Designing a nanobody against an NTF2 family protein

The target is a nuclear transport factor 2 (NTF2) family protein from Nocardiopsaceae, possibly a single domain of it. The binding site spans strands, a helix and neighbouring loops.

Target sequence: MTVEKEAGPRLDVDTLRHAVEDRDSEAMLSLFTEDAEYELINRNAPPGSPHALHGREEIGAAVRDVFSRDMTHELVSVVIEEDHAAYEELCTYPDGSRVLAIAMLDLTDGRIASCRTIEAWDE

Starting nanobody: QVQLQESGGGLVQAGGSLRLSCAASGNISSNMLYGWYRQAPGKERELVASISSSGSTKYADSVKGRFTISRDNAKNTVYLQMNSLKPEDTAVYYCAAQRVGLFVVFRTDTKYYDYWGQGTQVTVSS

The two are predicted to dock like this:
Amino acid sequence: MTVEKEAGPRLDVDTLRHAVEDRDSEAMLSLFTEDAEYELINRNAPPGSPHALHGREEIGAAVRDVFSRDMTHELVSVVIEEDHAAYEELCTYPDGSRVLAIAMLDLTDGRIASCRTIEAWDE
Amino acid sequence: QVQLQESGGGLVQAGGSLRLSCAASGNISSNMLYGWYRQAPGKERELVASISSSGSTKYADSVKGRFTISRDNAKNTVYLQMNSLKPEDTAVYYCAAQRVGLFVVFRTDTKYYDYWGQGTQVTVSS
Repeated sequence: MTVEKEAGPRLDVDTLRHAVEDRDSEAMLSLFTEDAEYELINRNAPPGSPHALHGREEIGAAVRDVFSRDMTHELVSVVIEEDHAAYEELCTYPDGSRVLAIAMLDLTDGRIASCRTIEAWDE
Repeated sequence: QVQLQESGGGLVQAGGSLRLSCAASGNISSNMLYGWYRQAPGKERELVASISSSGSTKYADSVKGRFTISRDNAKNTVYLQMNSLKPEDTAVYYCAAQRVGLFVVFRTDTKYYDYWGQGTQVTVSS
């Protein structure tokens, strides 16, 4: 007897692109599970002392802060699997300073249950 | 490539107020996070307050409700309004700055700040 796993929902890339490029915080948060875990790695949060956000409330506060800034956001690339995804985002301030972020995602029913983001920026 | 110059320190009676200023110059960009640190004799330099480009703030517990950090992006100047001063606030106050990414991470460790002013003395008499 062969048992095939039924395909589950995938990350909603159209919503992700809209959320990122139009800085829509509520659309972005709709992609996360209620108890999602977020881990940030960058120069100010190195691997030995990463920054963590727990649940949609904390993630939402951070997303709203980022999306309130006068920046442009581009969803540069997205790789989608059933249970995982990754995306690359390039953000640019009006003065030309850039932040590049790559996020690795674990999905539950097509929503982000955990996210690890690595970012670098212009000096 | 970023220079920070503090001003506004001095001698003040307990219960009084002072306003510190920090003028930033050089290669200033939109991704700067500023902080005020202080160092009393014989003690480690400690965070007093910090502020992001979007205006989000963090304060040390010992100064909450008494001190207010603010910034004027047009003048590239950061302020620390210090009210209800106590003798234990006596210290050299330093302006500091770092560049940040998308998510603002408020760290207390000085190693995260690349740019420092020379400091201004605040003395609170009892």

Every structure and outcome here comes from computation, not measurement. Numbering is sequential along each chain, and mutations are always in the nanobody. Each trial is compared with the working design, the best so far.

1. What does N31Y+G101L+D114T do? It is expected to reduce affinity sharply. Originally N31 rests on target Y93, the G101 backbone hydrogen-bonds to target R69, and D114 forms a salt bridge with target R43. The variant has no reliable pose, so the cause cannot be singled out.

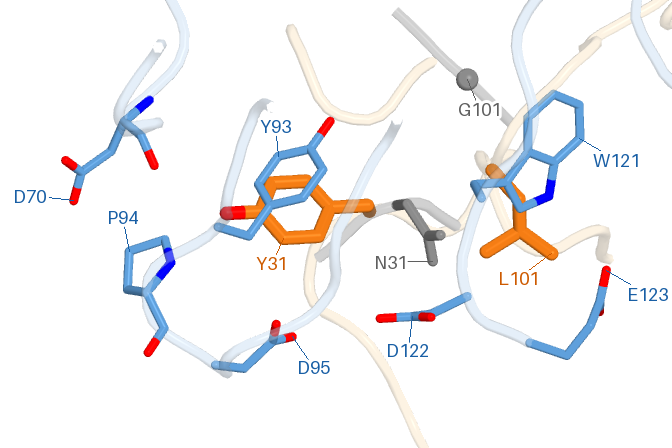
G101L and N31Y on the earlier pose near target Y93, D95 and W121, with old side chains gray, new ones orange and target residues blue. Dashes in these pictures mark polar contacts in a single prediction; the text counts only contacts that most of the models share.

2. How does S54T+S56Q+Y112K fare? Predicted binding is greatly reduced, with no settled pose. S54 normally hydrogen-bonds to target D65, which S56 grazes, and Y112 lies against target N44 and P46. Lysine may be a poor substitute for that flat ring.

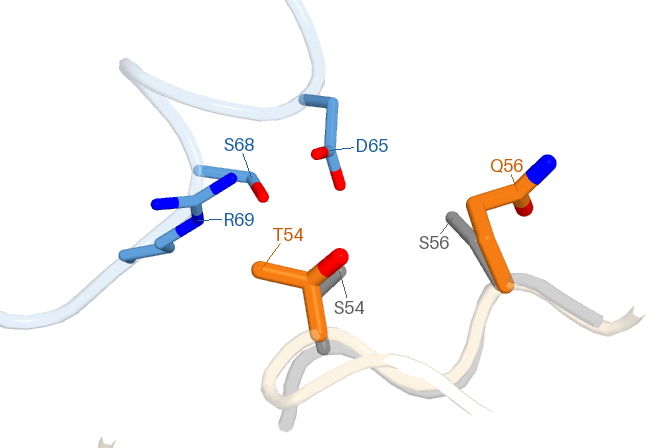
S54T and S56Q on the earlier pose, near target D65, S68 and R69.

3. What about G101S+Y112F? The pair is predicted to be very harmful, and the model cannot place the nanobody confidently. Glycine may allow a tight fit or backbone bend beside target R69, though Y112's lost hydroxyl could also matter.

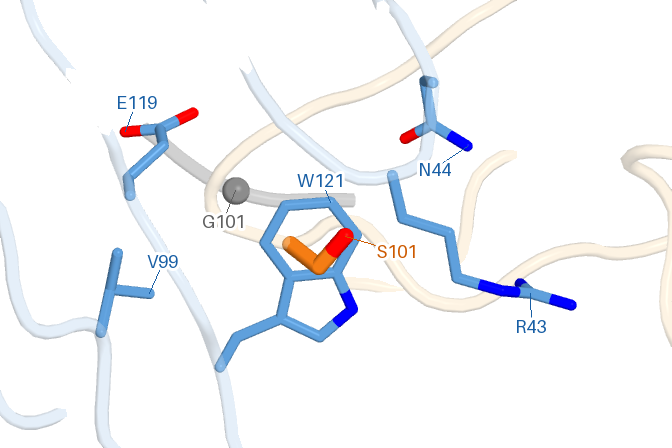
G101S on the earlier pose, near target N44, E119 and W121.

4. What follows from L102Y+V104F+Y112E? Predicted binding falls steeply, leaving no dependable pose. L102 ordinarily sits among target V66, M71, C91 and V99, while V104 skims target D65 and R69. Bulky rings may crowd this region, and glutamate removes the ring at 112.

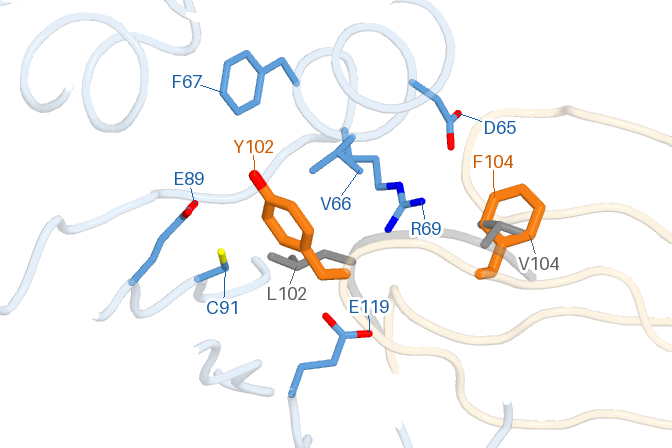
L102Y and V104F near target V66, R69, C91 and E119.

5. What is the effect of S30R+S56D+L102I? It is expected to reduce affinity. R30 still meets target Y93 but loses the backbone hydrogen bond to target D95. D56 brings negative charge near target D65, probably a repulsion. I102 keeps its backbone bonds to target R69 and E119 but misses target M71.

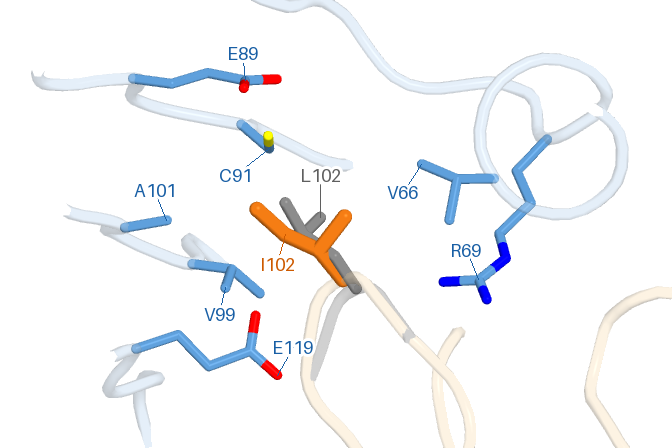
L102I near target V66, C91, V99 and E119.

6. How does S54D+F103L+V104T compare? Predicted binding is reduced. D54 trades a hydrogen bond with target D65 for a like charge beside it. F103 fills a largely hydrophobic pocket of target Y38, L40, L53, A62 and V66, but leucine reaches only L40 and A62. Either change could be costly, while T104 remains peripheral.

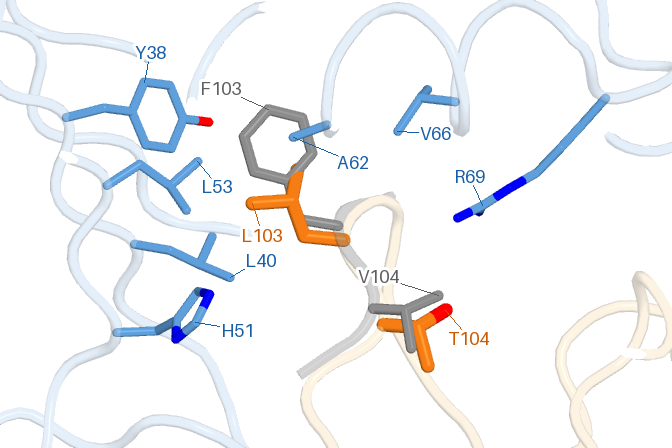
F103L and V104T near target Y38, L40, L53 and A62.

7. What happens with G101Y+F103E+D114Y? The combination is predicted to be severely harmful, and no trustworthy pose emerges. It enlarges the glycine, puts an acid in place of the pocket's phenylalanine and removes the salt bridge partner of target R43. All are plausible causes.

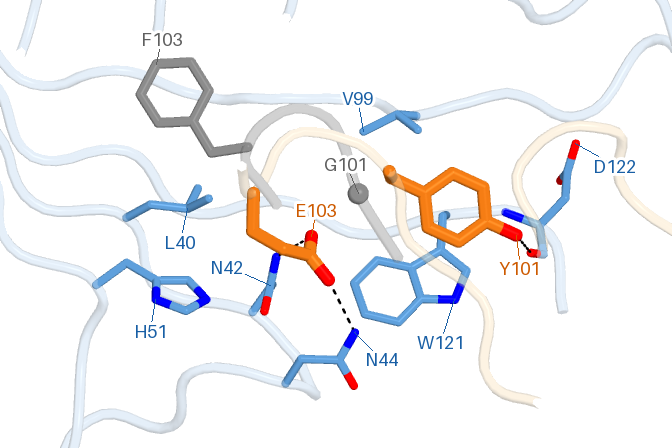
F103E and G101Y near target L40, H51 and W121.

8. And G101Y+F103D? Predicted binding is again far weaker, with the pose uncertain. D114 is intact, so changes at 101 and 103 suffice. Burying aspartate among hydrophobic side chains would be costly, but its effect is not separated from the tyrosine's.

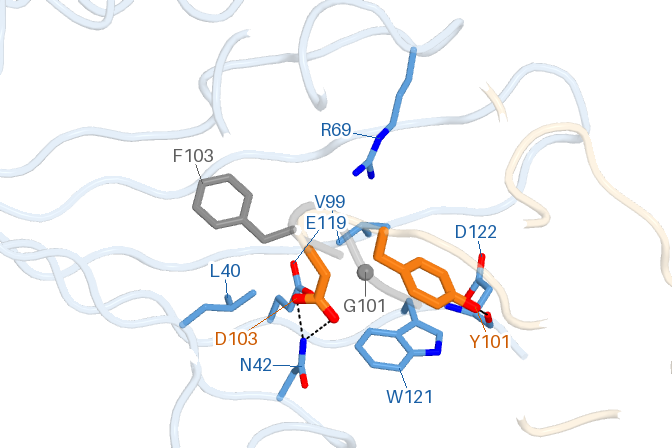
F103D and G101Y near target L40, R69 and W121.

9. What does F103R+V104E bring? It is expected to reduce affinity greatly. The pose changes: R103 leaves most of the phenylalanine's partners and forms salt bridges with target E89 and E119. E104 pairs with target R69 but lies near target D65.

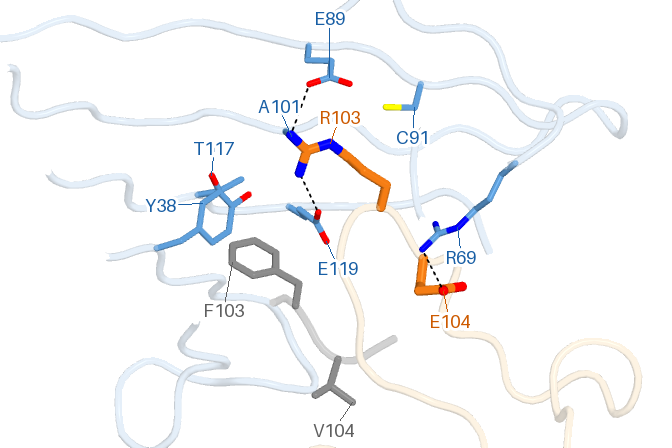
F103R and V104E near target R69, E89 and E119, with the old binder laid onto the new pose.

10. How about S53A+F103R? This is predicted to be strongly harmful. Position 53 loses only a glancing contact with target R69, while the pose shifts and R103 again finds target E89 and E119. The shared arginine is the likely cause, its salt bridges apparently no substitute for the ring's packing.

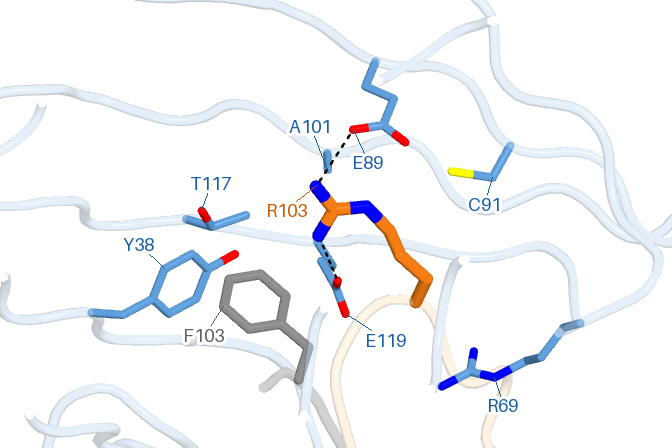
F103R near target Y38, E89 and E119, with the old binder laid onto the new pose.

11. Where does S29D+V104R lead? Predicted binding drops sharply, with no clear pose. Both original residues make only faint contacts, which do not explain the result. Aspartate near target D95 or arginine near target R69 might be repelled.

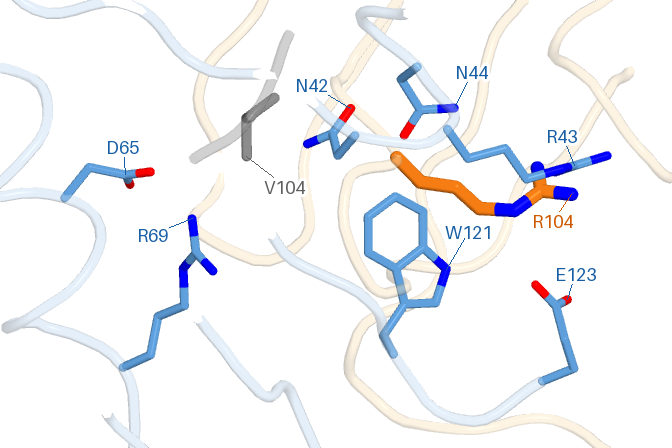
V104R on the earlier pose, near target R43, D65 and R69.

12. What comes of S29R+S56I? It is expected to enhance affinity and becomes the working design. R29 packs against target S97 and hydrogen-bonds to the backbone of target E123, while I56 rests on target D65. Longer side chains seem to turn marginal contacts into useful ones, although G101's backbone bond to target R69 disappears.

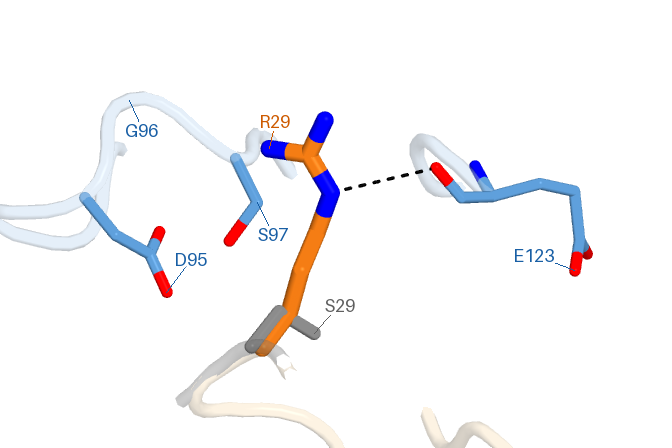
S29R near target D95, S97 and E123.

13. What does R99H+L102N+V105I change? Predicted binding is improved, and all three carry forward. H99 still lies against target W121 and E123, without arginine's salt bridge. N102 gives up packing on target M71, C91 and E119 but keeps its backbone bonds and hydrogen-bonds to target Y93, as N31 now does too. I105 adds target L40 to valine's contact with target H51. The gains presumably outweigh the losses.

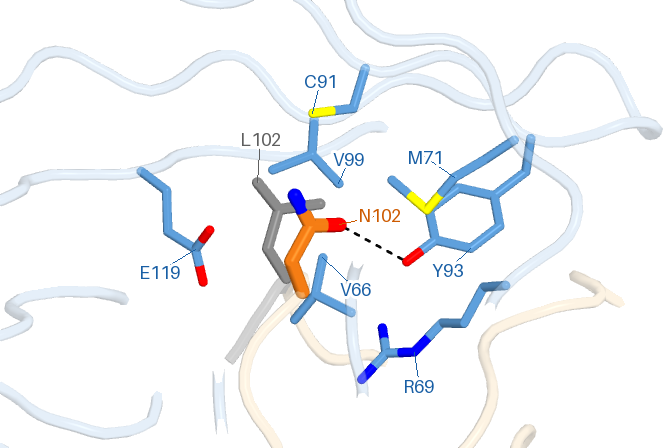
L102N near target M71, C91, Y93 and E119.

14. How does S30G+F103Y perform? It is predicted to be harmful. G30 keeps the backbone bond to target D95 and adds one to target S97. Y103 hydrogen-bonds to target Y38 but loses target L53, and N102's bond to target Y93 vanishes. The hydroxyl may unsettle the loop, or glycine may loosen CDR1.

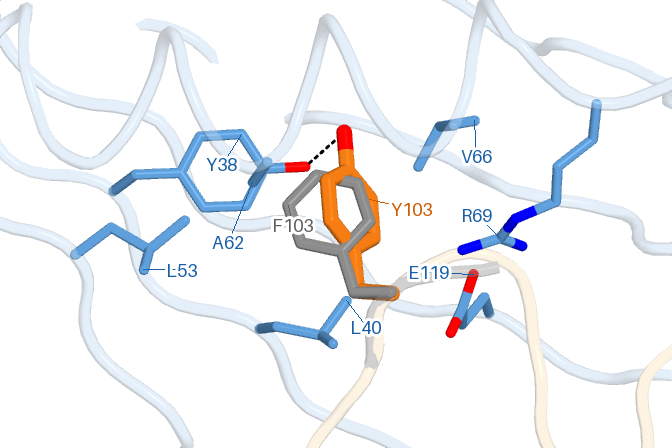
F103Y near target Y38, L40, L53 and V66.

15. What results from I28V+S30T+V100G? The set is predicted to be helpful and joins the working design. T30 retains the backbone bond to target D95, positions 28 and 100 stay marginal, and Q98 now packs on target N44. These contacts explain little, though loop shape may contribute.

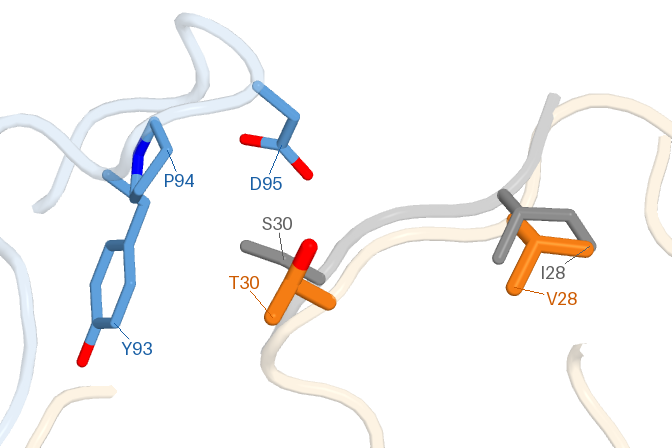
S30T and I28V near target Y93, P94 and D95.

16. What about T30V+H99T+V104Q? Predicted binding is reduced. V30 gains packing on target Y93 and D95, and Q104 stays peripheral. T99 swaps histidine's packing for hydrogen bonds to target R43 and W121. Elsewhere, F103 loses target L53 and V66, and I56 leaves target D65, suggesting a poorer overall fit.

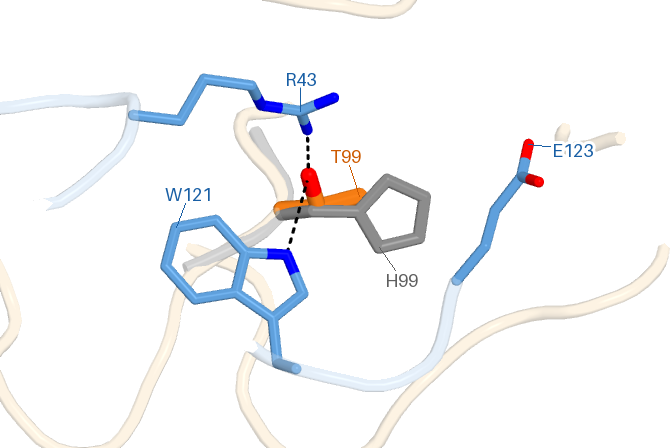
H99T near target R43, W121 and E123.

17. How does N31D+V104I turn out? It is expected to reduce affinity markedly, with no convincing pose. In the working design, N31 both packs on and hydrogen-bonds to target Y93, while V104 only brushes the target. Added negative charge or bulk may be responsible, but the contacts cannot say which.

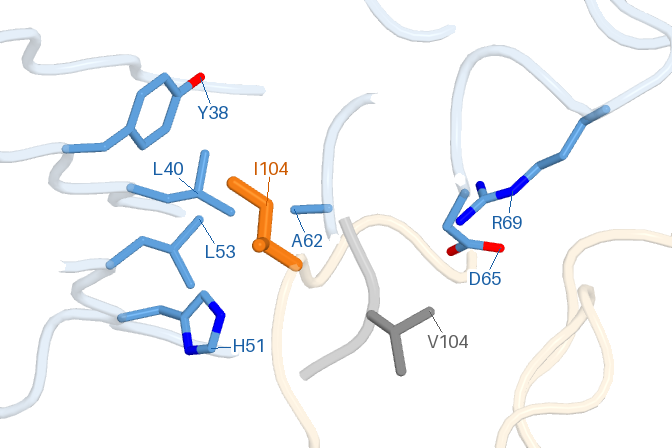
V104I on the earlier pose, near target H51, D65 and R69.

18. What does R29P+N102L do? It is predicted to be harmful. Proline loses arginine's contacts with target S97 and E123. Leucine regains target M71 and C91 but cannot hydrogen-bond to target Y93, and I105 slips off target L40. Either mutation could account for the decline.

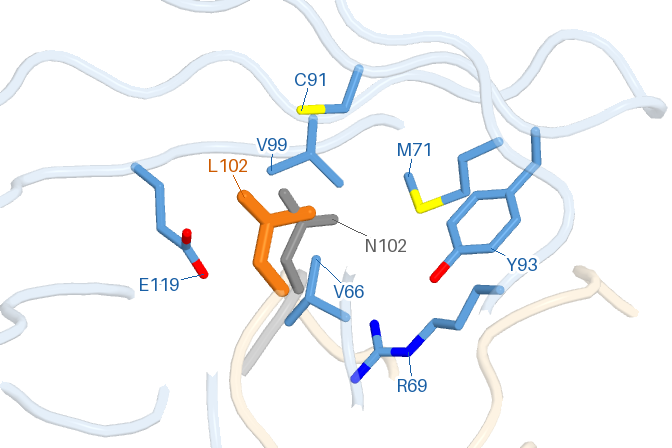
N102L near target M71, C91, Y93 and V99.

The best design comes from trial 15 and carries I28V+S29R+S30T+S56I+R99H+V100G+L102N+V105I. Its interface is modelled confidently, and its predicted binding is greatly improved over the start.

Final nanobody: QVQLQESGGGLVQAGGSLRLSCAASGNVRTNMLYGWYRQAPGKERELVASISSSGITKYADSVKGRFTISRDNAKNTVYLQMNSLKPEDTAVYYCAAQHGGNFVIFRTDTKYYDYWGQGTQVTVSS

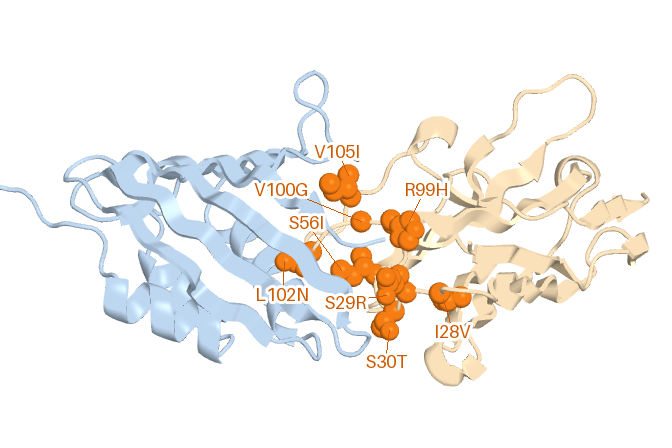
The final complex, with the target pale blue, the nanobody pale orange and side chains that differ from the start as orange spheres.

What does this target want? Mutations came in groups, so individual preferences are inferences. The predictions favor a CDR3 with phenylalanine at 103 in the hydrophobic pocket, glycine at 101 and valine at 104. Beside them, they favor asparagine at 102, bonding to target Y93 and, through its backbone, to target R69 and E119. Isoleucine suits 105, against target L40 and H51, and histidine suits 99, against target W121. The best design also retains R107's hydrogen bonds to target N44 and S49, Y112's ring on target P46 and D114's salt bridge to target R43.

In CDR1, the predictions favor arginine at 29, a small hydroxyl residue at 30 and asparagine at 31. Around target D65, they favor serine at 54 and isoleucine at 56. They disfavor charge at 103, any side chain tried at 101, and aspartate at 29, 31, 54 or 56.